# Substitutions in a nanobody directed at 2-hydroxy-3-oxopropionate reductase

The target is 2-hydroxy-3-oxopropionate reductase from Pseudomonadota, and the sequence used may represent a single domain. The site spans helices and loops, with aromatic and aliphatic side chains alongside charged ones.

Target sequence: MGPHGAGQLAKLANQMIVGITIGAVAEALLLAERGGADPAKVREALRGGFADSRILEVHGQRMVERDFAKRAAITVQIKDLRNALTTGAELGFDAPITQLFEQLYRSAADHGWADADHAGLWLELARRNGMK

Starting binder, a 114-residue nanobody (VHH): QVQLVESGGGLVQAEGSLRLSCLVSGDIFELAALGWYRQAPGKQREFVARIVSDRNTNYADSVRGRFTISKDNSKKTLYLQMGSLQPEDTAVYYCRLGLIKSYWGQGTQVTVSS

A model of the two together, with the target as the first chain:
């Protein structure tokens, strides 16, 4: 099994999927809102389909309500994704999606949202698109 | 550095109307969730209404249809239009701004006499 146990690898996979899915949900809801849709109704319409997830349910609700009070900080998300990238490098594995999202979360922290909930990646994506 | 100042409270007769205002300083007004809460003597503070955008508002059941929340981004002012007021609406009304942290105003008293 190499120098990393199966439990540690499962945790890294979880953190990659959580961090990436938060960004996917945020970007999709922002795009829909830019186009004139109500993000709350879009979120509801996606539930039960292939785009549905625990992240759409929980973190998507935080985005719709713009409630980014800390439950799991962006700084923690950065650390978790960086751990995944470090482990990937040790295994000779290229994780371009994880690399992109680590950079996005870091950008969010640089713009003052380090202590926001990790659903607050939404704020960085909104900033990049001039949404106020 | 975010400051919230409520105004517009006062004494009003039952079935009357009142408009509360909340002037917000700071640069996150347009992005934040804005809301009104109220607290009657001896009771817990309770939610009244929240606005994120013109298309994203929520109301407590006890005020739905009687109260309207709105905002003016250019004036950085949040409003609560209160109609069909009843004595049970008597409370201190607080303005709230939330995004990452919650910020609260000092409150404005609304008293509804019978």

Numbering is sequential along each chain and follows no antibody scheme. On the target, helices contribute Glu33, Val64, Glu65, Trp122, Leu123 and Ala126 to the site, while loops contribute Gly36 to Asp38, Arg66 to Ala69, Trp113, Asp115, Ala116, Met131 and Lys132.

All structures and effects described here come from computation, and none has been measured. Each mutant is compared with its parent sequence, the best design available at that point. Substitutions are always in the binder, whose recognition loops are CDR1, CDR2 and CDR3.

## 1. Leu31Ile + Ser53Thr

In CDR1, Leu31 rests against target Trp122 and Lys132, and its backbone hydrogen-bonds to target Arg66. Ser53, in CDR2, has no persistent contact. The predicted interface with Leu31Ile + Ser53Thr is likely better than that of the starting design, and this mutant becomes the parent sequence.

Ile31 retains the contacts of leucine, while Thr53 grazes target Glu33 and Arg66. Both new side chains are β-branched and may subtly adjust their loops, but neither can be credited alone.

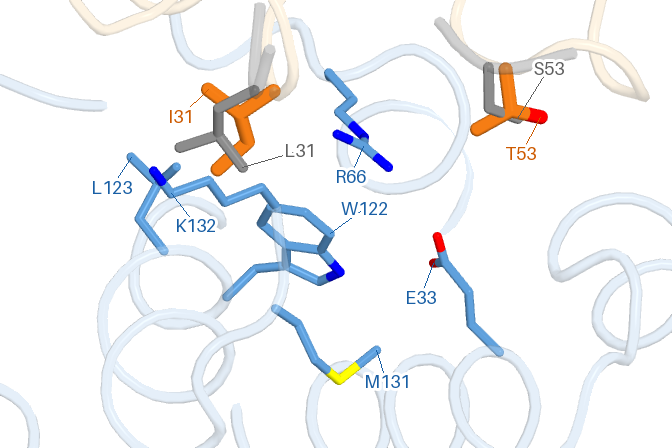
Leu31Ile + Ser53Thr, with old side chains in gray, new ones in orange and target residues, including Glu33, Arg66, Trp122 and Lys132, in blue. Each close-up shows one of several predicted models, with close polar atoms joined by dashes; some don't hold up in repeat predictions, and the text doesn't count them.

## 2. Gly98Tyr + Leu99Thr

In CDR3, Gly98 makes marginal contact with target Arg66. Leu99 lies against target Phe68 and Leu123 and shares a main-chain hydrogen bond with Phe68. Carrying Gly98Tyr + Leu99Thr, the binder is predicted to bind far worse than the parent sequence, which is retained.

No reliable binding pose emerges. Tyrosine may not fit where glycine sat, or the smaller, more polar threonine may cover the hydrophobic surface poorly.

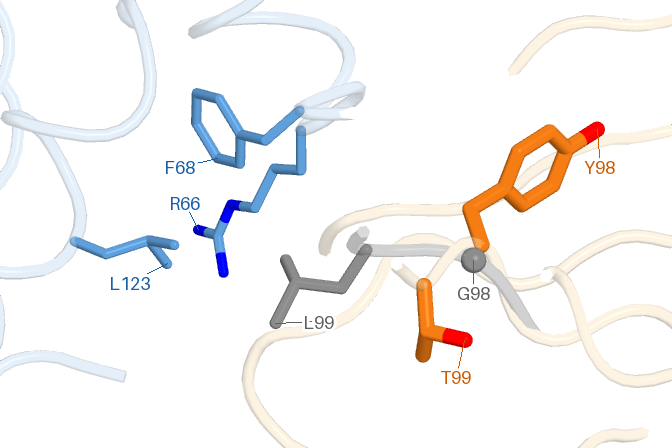
Gly98Tyr + Leu99Thr laid onto the parent pose, with target Arg66, Phe68 and Leu123.

## 3. Val52Gly + Arg55Ile

In CDR2, Val52 contacts target Arg66, and Arg55 hydrogen-bonds to the backbone of target Gly36. The calculations estimate that Val52Gly + Arg55Ile greatly diminishes binding, so the pair is discarded.

The mutant cannot be placed on the target with confidence. Glycine offers no side chain for packing and the isoleucine side chain cannot donate a hydrogen bond, so CDR2 plausibly loses two points of attachment.

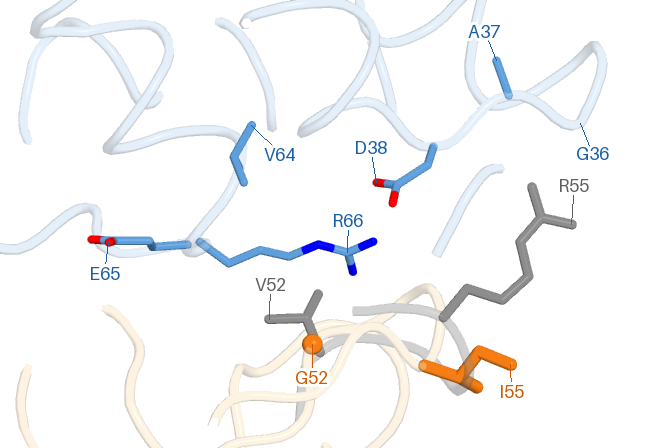
Val52Gly + Arg55Ile superimposed on the parent pose, near target Gly36, Asp38, Glu65 and Arg66.

## 4. Ile31Gln + Ile100Phe

Binder Ile31 touches target Trp122 and Lys132 and bonds through its backbone to Arg66, while Ile100 of CDR3 sits against target Ala116. Ile31Gln + Ile100Phe amounts to a large downgrade in predicted binding and is not kept.

The modelled complex is too uncertain for contacts to be assigned. A polar amide may suit the largely nonpolar surroundings of position 31 poorly, and a rigid ring may be too large at position 100.

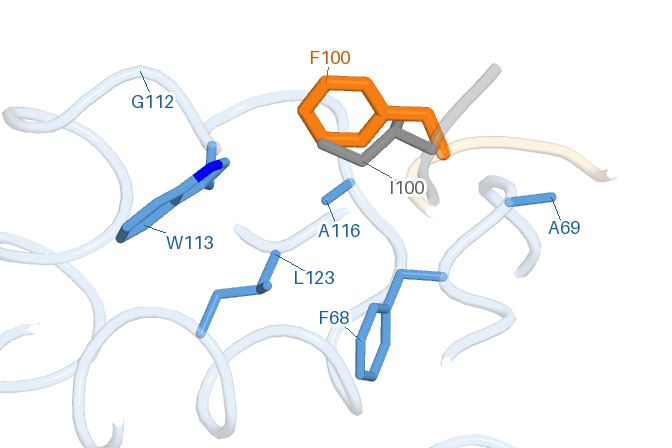
Ile100Phe with target Phe68, Trp113, Ala116 and Leu123.

## 5. Leu99Val + Ile100Val

Binder Leu99 contacts target Phe68 and Leu123, and binder Ile100 contacts target Ala116. Each substitution removes one carbon while preserving a branched hydrocarbon. The modelled complex suggests that Leu99Val + Ile100Val tightens binding, and both valines are carried forward.

Val99 gives up packing against target Phe68 but preserves their main-chain hydrogen bond and the Leu123 contact. Val100 stays on target Ala116, and both valines now meet target Trp113, as does binder Ile31. Binder Glu30 exchanges packing against target Lys132 for a main-chain hydrogen bond to it, and also reaches target Met131. The shorter pair may let CDR1 and CDR3 settle together around the Trp113 indole.

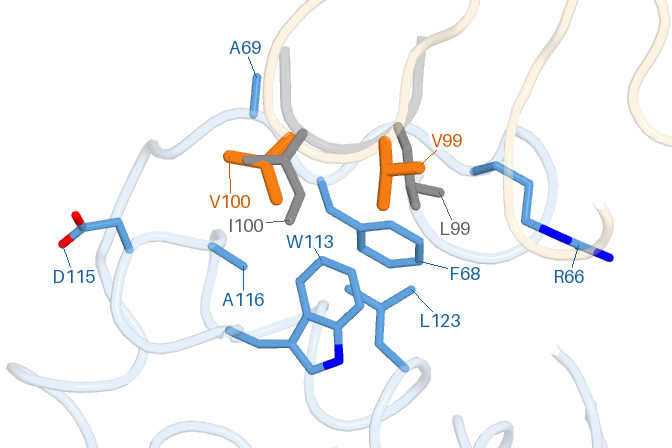
Leu99Val + Ile100Val with target Phe68, Trp113, Ala116 and Leu123.

## 6. Asp27Asn + Ile31Asn

Asp27 of CDR1 only brushes target Lys132. Binder Ile31 now contacts target Trp113, Trp122, Leu123, Met131 and Lys132, with backbone hydrogen bonds to Arg66 and Lys132. With Asp27Asn + Ile31Asn, predicted binding goes down sharply, and the parent sequence stands.

No dependable pose is obtained. Placing an amide in this hydrophobic cluster is probably costly, although the loss of a negative charge near target Lys132 could also contribute.

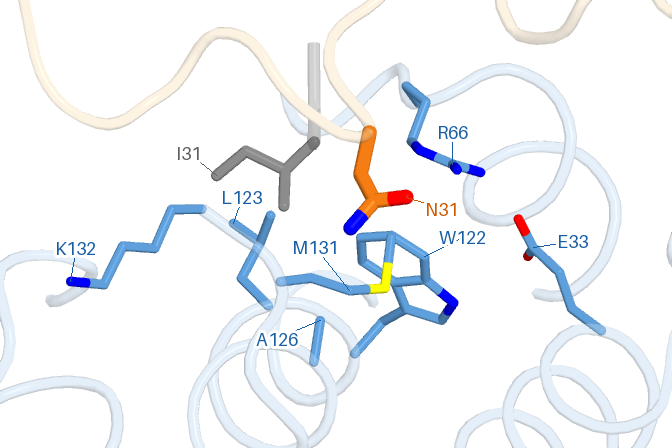
Ile31Asn laid onto the parent pose, with target Arg66, Trp122, Leu123, Met131 and Lys132.

## 7. Asn56Phe + Val100Trp

Asn56 of CDR2 hydrogen-bonds to target Glu65 and the backbone of target Val64. Binder Val100 lies against target Trp113 and Ala116. The computed interface with Asn56Phe + Val100Trp is likely far worse than that of the parent sequence, and neither substitution is adopted.

The binder's placement becomes uncertain. Phenylalanine cannot reproduce the hydrogen bonds of asparagine, and tryptophan may overfill the space occupied by valine.

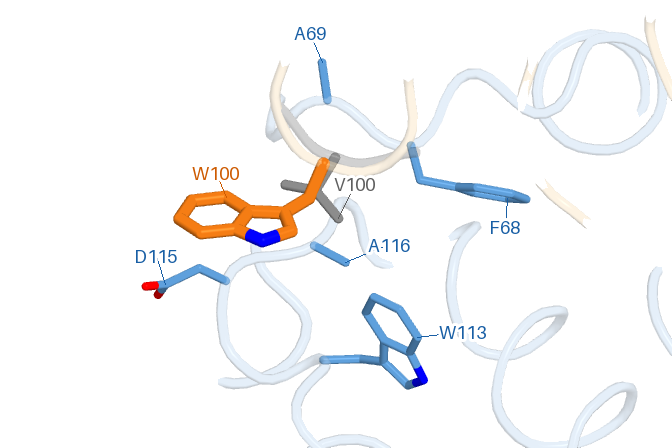
Val100Trp superimposed on the parent pose, with target Phe68, Trp113 and Ala116.

## 8. Val52Ile + Val100Ile

Binder Val52 contacts target Glu65 and Arg66, and binder Val100 contacts target Trp113 and Ala116. Carrying Val52Ile + Val100Ile, the binder is expected to bind worse than the parent sequence, so both valines stay.

The isoleucines keep the same partners, but binder Asn56 loses its hydrogen bonds to target Val64 and Glu65. Added bulk at either position may displace CDR2 enough to break these bonds, which depend closely on distance and angle.

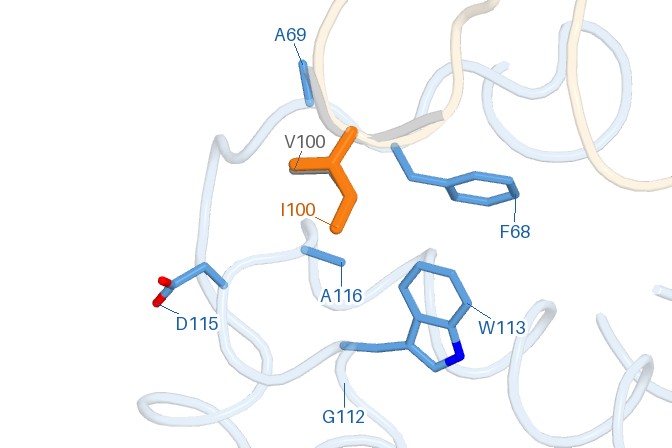
Val100Ile with target Phe68, Trp113, Asp115 and Ala116.

## 9. Ile28Thr + Val99Gly

Ile28 of CDR1 leans on target Trp113. Binder Val99 contacts target Trp113 and Leu123 and pairs its backbone with that of Phe68. Ile28Thr + Val99Gly is estimated to diminish binding severely and is set aside.

There is no trustworthy pose to inspect. Glycine removes a hydrophobic side chain and may loosen the backbone that bonds to target Phe68, though the shorter threonine may share responsibility.

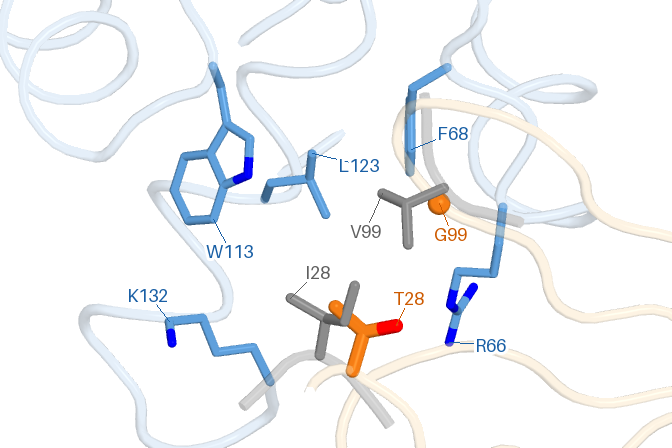
Ile28Thr + Val99Gly with target Phe68, Trp113, Leu123 and Lys132.

## 10. Ala32Ile

Ala32 of CDR1 makes only glancing contact with target Arg66. Ala32Ile represents a major downgrade in predicted binding, and alanine is retained.

This substitution alone leaves the binder without a well-defined pose. Isoleucine probably crowds target Arg66 or the binder's own loops, which suggests that a lightly contacting residue need not have spare room around it.

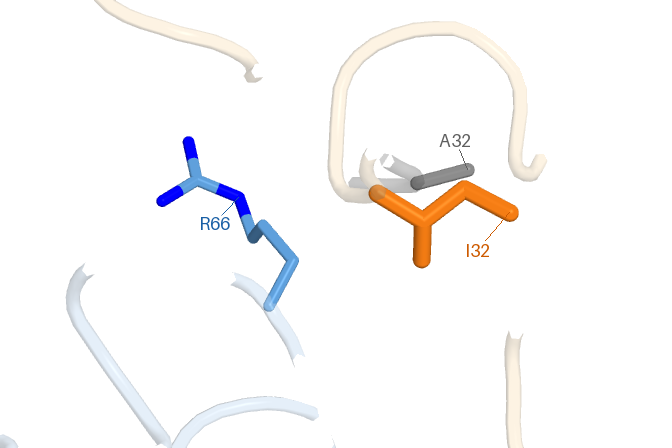
Ala32Ile laid onto the parent pose, beside target Arg66.

## 11. Ile31Asp + Val52Asn

Binder Ile31 sits among target Trp113, Trp122, Leu123, Met131 and Lys132, while binder Val52 rests on target Glu65 and Arg66. Modelling suggests that Ile31Asp + Val52Asn greatly loosens binding, leaving the parent sequence in place.

No convincing complex is found. Both substitutions make a nonpolar contact polar, and stripping water from a carboxylate at position 31 is likely to be especially unfavorable.

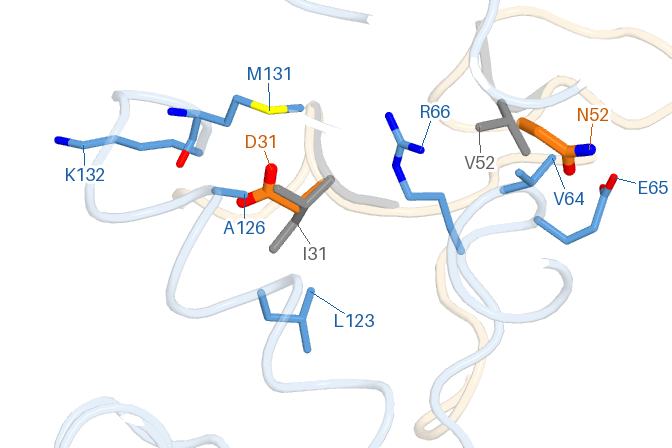
Ile31Asp + Val52Asn superimposed on the parent pose, with target Glu65, Arg66, Leu123 and Met131.

## 12. Ile28Gln

In the parent sequence, binder Ile28 contacts target Trp113. With Ile28Gln, predicted binding stays about where it was, and the substitution is not carried forward.

Gln28 still lies against target Trp113, although binder Asn56 loses its hydrogen bond to target Glu65. The methylene groups of glutamine may stand in for isoleucine against the ring.

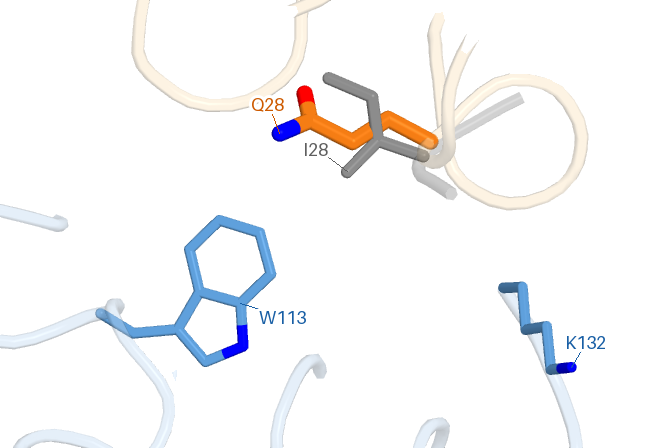
Ile28Gln with target Trp113 and Lys132.

## 13. Ile31Leu

Binder Ile31 contacts target Trp113, Trp122, Leu123, Met131 and Lys132, and its backbone bonds to Arg66 and Lys132. Ile31Leu restores the starting residue. Its predicted interface is likely better than that of the parent sequence, which this mutant replaces.

Leu31 has fewer partners, packing against target Leu123 and Met131 without those hydrogen bonds, so the contacts do not explain the gain. Leucine may fit with less strain in this background. The result also cautions against crediting isoleucine for the gain in mutant 1.

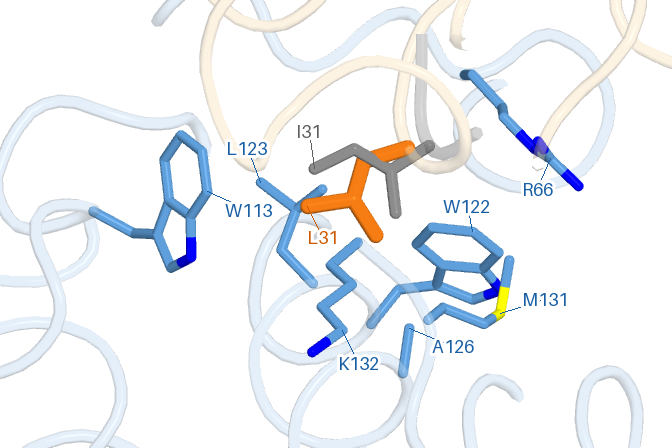
Ile31Leu with target Trp113, Trp122, Leu123 and Met131.

## 14. Leu31Ile + Gly98Ser

Binder Leu31 contacts target Leu123 and Met131, and binder Gly98 grazes target Arg66. Carrying Leu31Ile + Gly98Ser, the binder is predicted to bind much like the parent sequence, which is kept.

Ile31 adds target Trp113 and Trp122 as partners, while Ser98 remains in marginal contact with target Arg66. A small side chain thus appears tolerable at position 98, at least in this pairing, and broader contact at position 31 again brings no evident advantage.

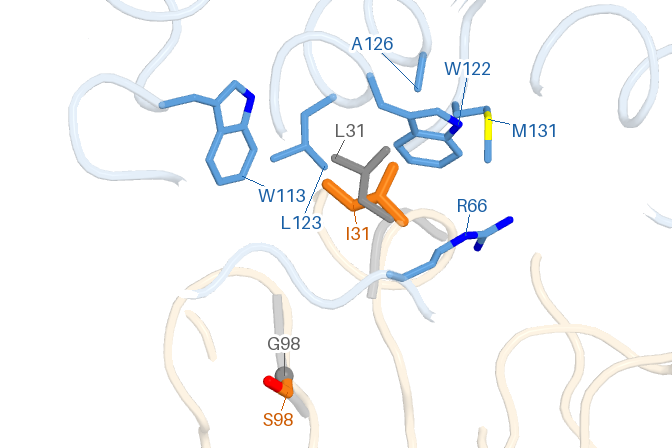
Leu31Ile + Gly98Ser with target Arg66, Trp113, Trp122, Leu123 and Met131.

## 15. Glu30Trp

Glu30 of CDR1 touches target Met131, and its backbone hydrogen-bonds to target Arg66 and Lys132. The calculations estimate that Glu30Trp leaves binding essentially unchanged, so glutamate remains.

Trp30 spreads over target Glu33, Arg66, Trp122, Met131 and Lys132, keeping the bond to Arg66 but not that to Lys132. Binder Leu31 trades target Met131 for Trp122, and binder Asp27 no longer packs against target Lys132. The new packing and these losses may roughly cancel.

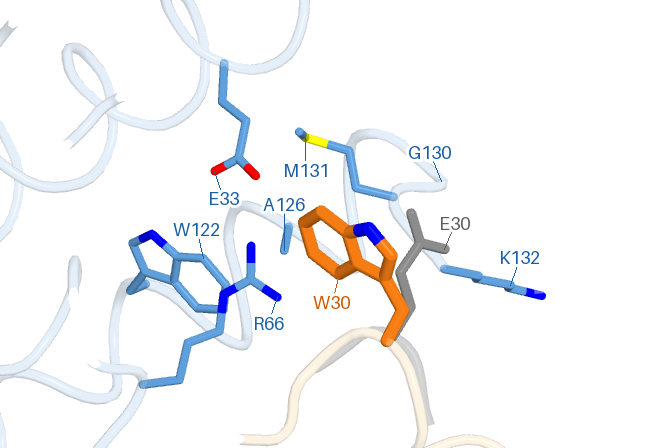
Glu30Trp with target Glu33, Arg66, Trp122, Met131 and Lys132.

## 16. Ile28Leu + Val52Pro

In this parent sequence, binder Ile28 only brushes target Lys132, while binder Val52 contacts target Glu65 and Arg66. Ile28Leu + Val52Pro is a downgrade in predicted binding and is not retained.

Leu28 reaches target Trp113, and binder Glu30 and Leu31 gain interactions with target Lys132, with Leu31 also bonding to target Arg66. Pro52 keeps target Glu65 but loses Arg66. That loss, or the constraint proline places on the CDR2 backbone, may outweigh the added CDR1 contacts, although the two substitutions are not separated.

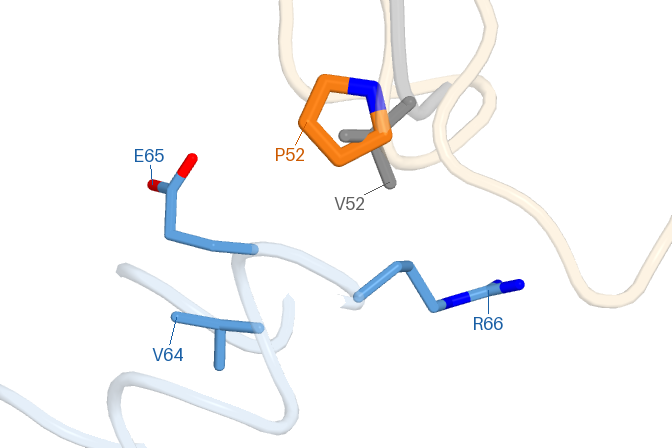
Val52Pro with target Val64, Glu65 and Arg66.

## 17. Ile28Ser

Binder Ile28 again starts with just a faint contact to target Lys132. The modelled complex suggests that Ile28Ser greatly loosens binding, and the parent sequence is kept.

Ser28 has no persistent partner. Binder Asp27 loses its packing against target Lys132, and binder Glu30 loses both target Met131 and its main-chain bond to Lys132. Since glutamine is tolerated in an earlier parent, position 28 may need enough bulk to support CDR1 more than it needs strict hydrophobicity.

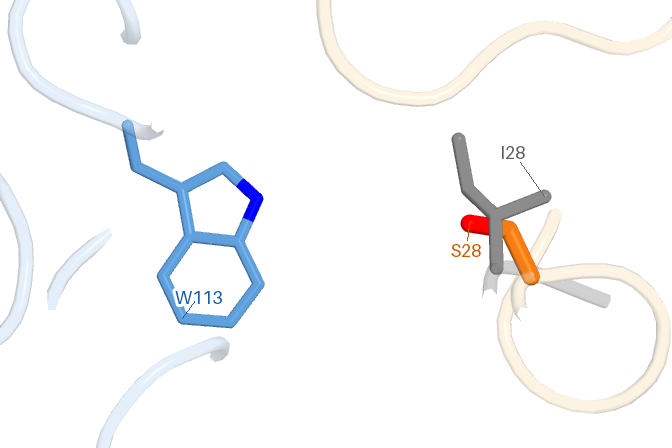
Ile28Ser with target Trp113.

## Final design

The best design overall is mutant 13, which differs from the start by Ser53Thr + Leu99Val + Ile100Val. It is predicted to bind far better than the starting nanobody, and its interface is modelled with confidence.

Final sequence: QVQLVESGGGLVQAEGSLRLSCLVSGDIFELAALGWYRQAPGKQREFVARIVTDRNTNYADSVRGRFTISKDNSKKTLYLQMGSLQPEDTAVYYCRLGVVKSYWGQGTQVTVSS

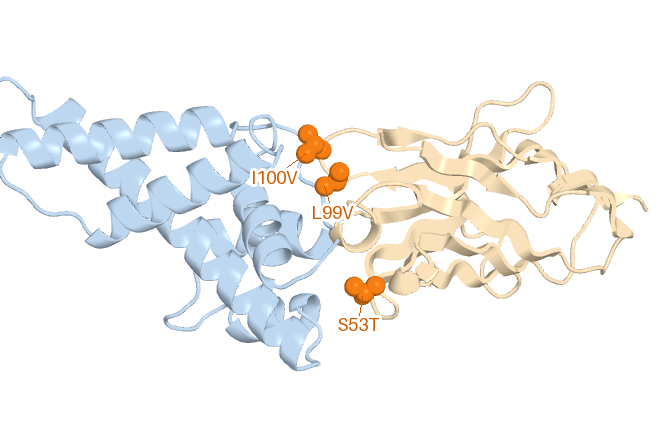
The final complex, with the target in pale blue, the binder in pale orange and side chains that differ from the start as orange spheres.

## What the target wants from a binder

In CDR3, the predictions favor compact aliphatic side chains. Paired valines at positions 99 and 100 cover target Trp113, Ala116 and Leu123, while the backbone at 99 bonds to target Phe68. Small residues appear to suit position 98.

In CDR1, they favor a hydrophobic residue at 31, preferably leucine in the final background, against target Leu123 and Met131. Binder Asp27 and Glu30 engage target Lys132, and the backbone at 30 bonds to target Arg66 with either glutamate or tryptophan present. Position 28 appears to need a side chain of moderate size, and position 32 a small one.

In CDR2, the favored arrangement places Val52 against target Glu65 and Arg66, with threonine at 53. Binder Arg50, which is never varied, forms a salt bridge with target Glu65, and binder Arg55 bonds to the backbone of target Gly36 and lies against Asp38.

The predictions most directly disfavor isoleucine at 32 and serine at 28. Double mutants also argue, less specifically, against polar residues at 31, glycine or threonine at 99, aromatic residues at 56, 98 or 100, and replacement of binder Val52 or Arg55. Overall, they favor a close fit of modest hydrophobic side chains over added bulk or additional contacts.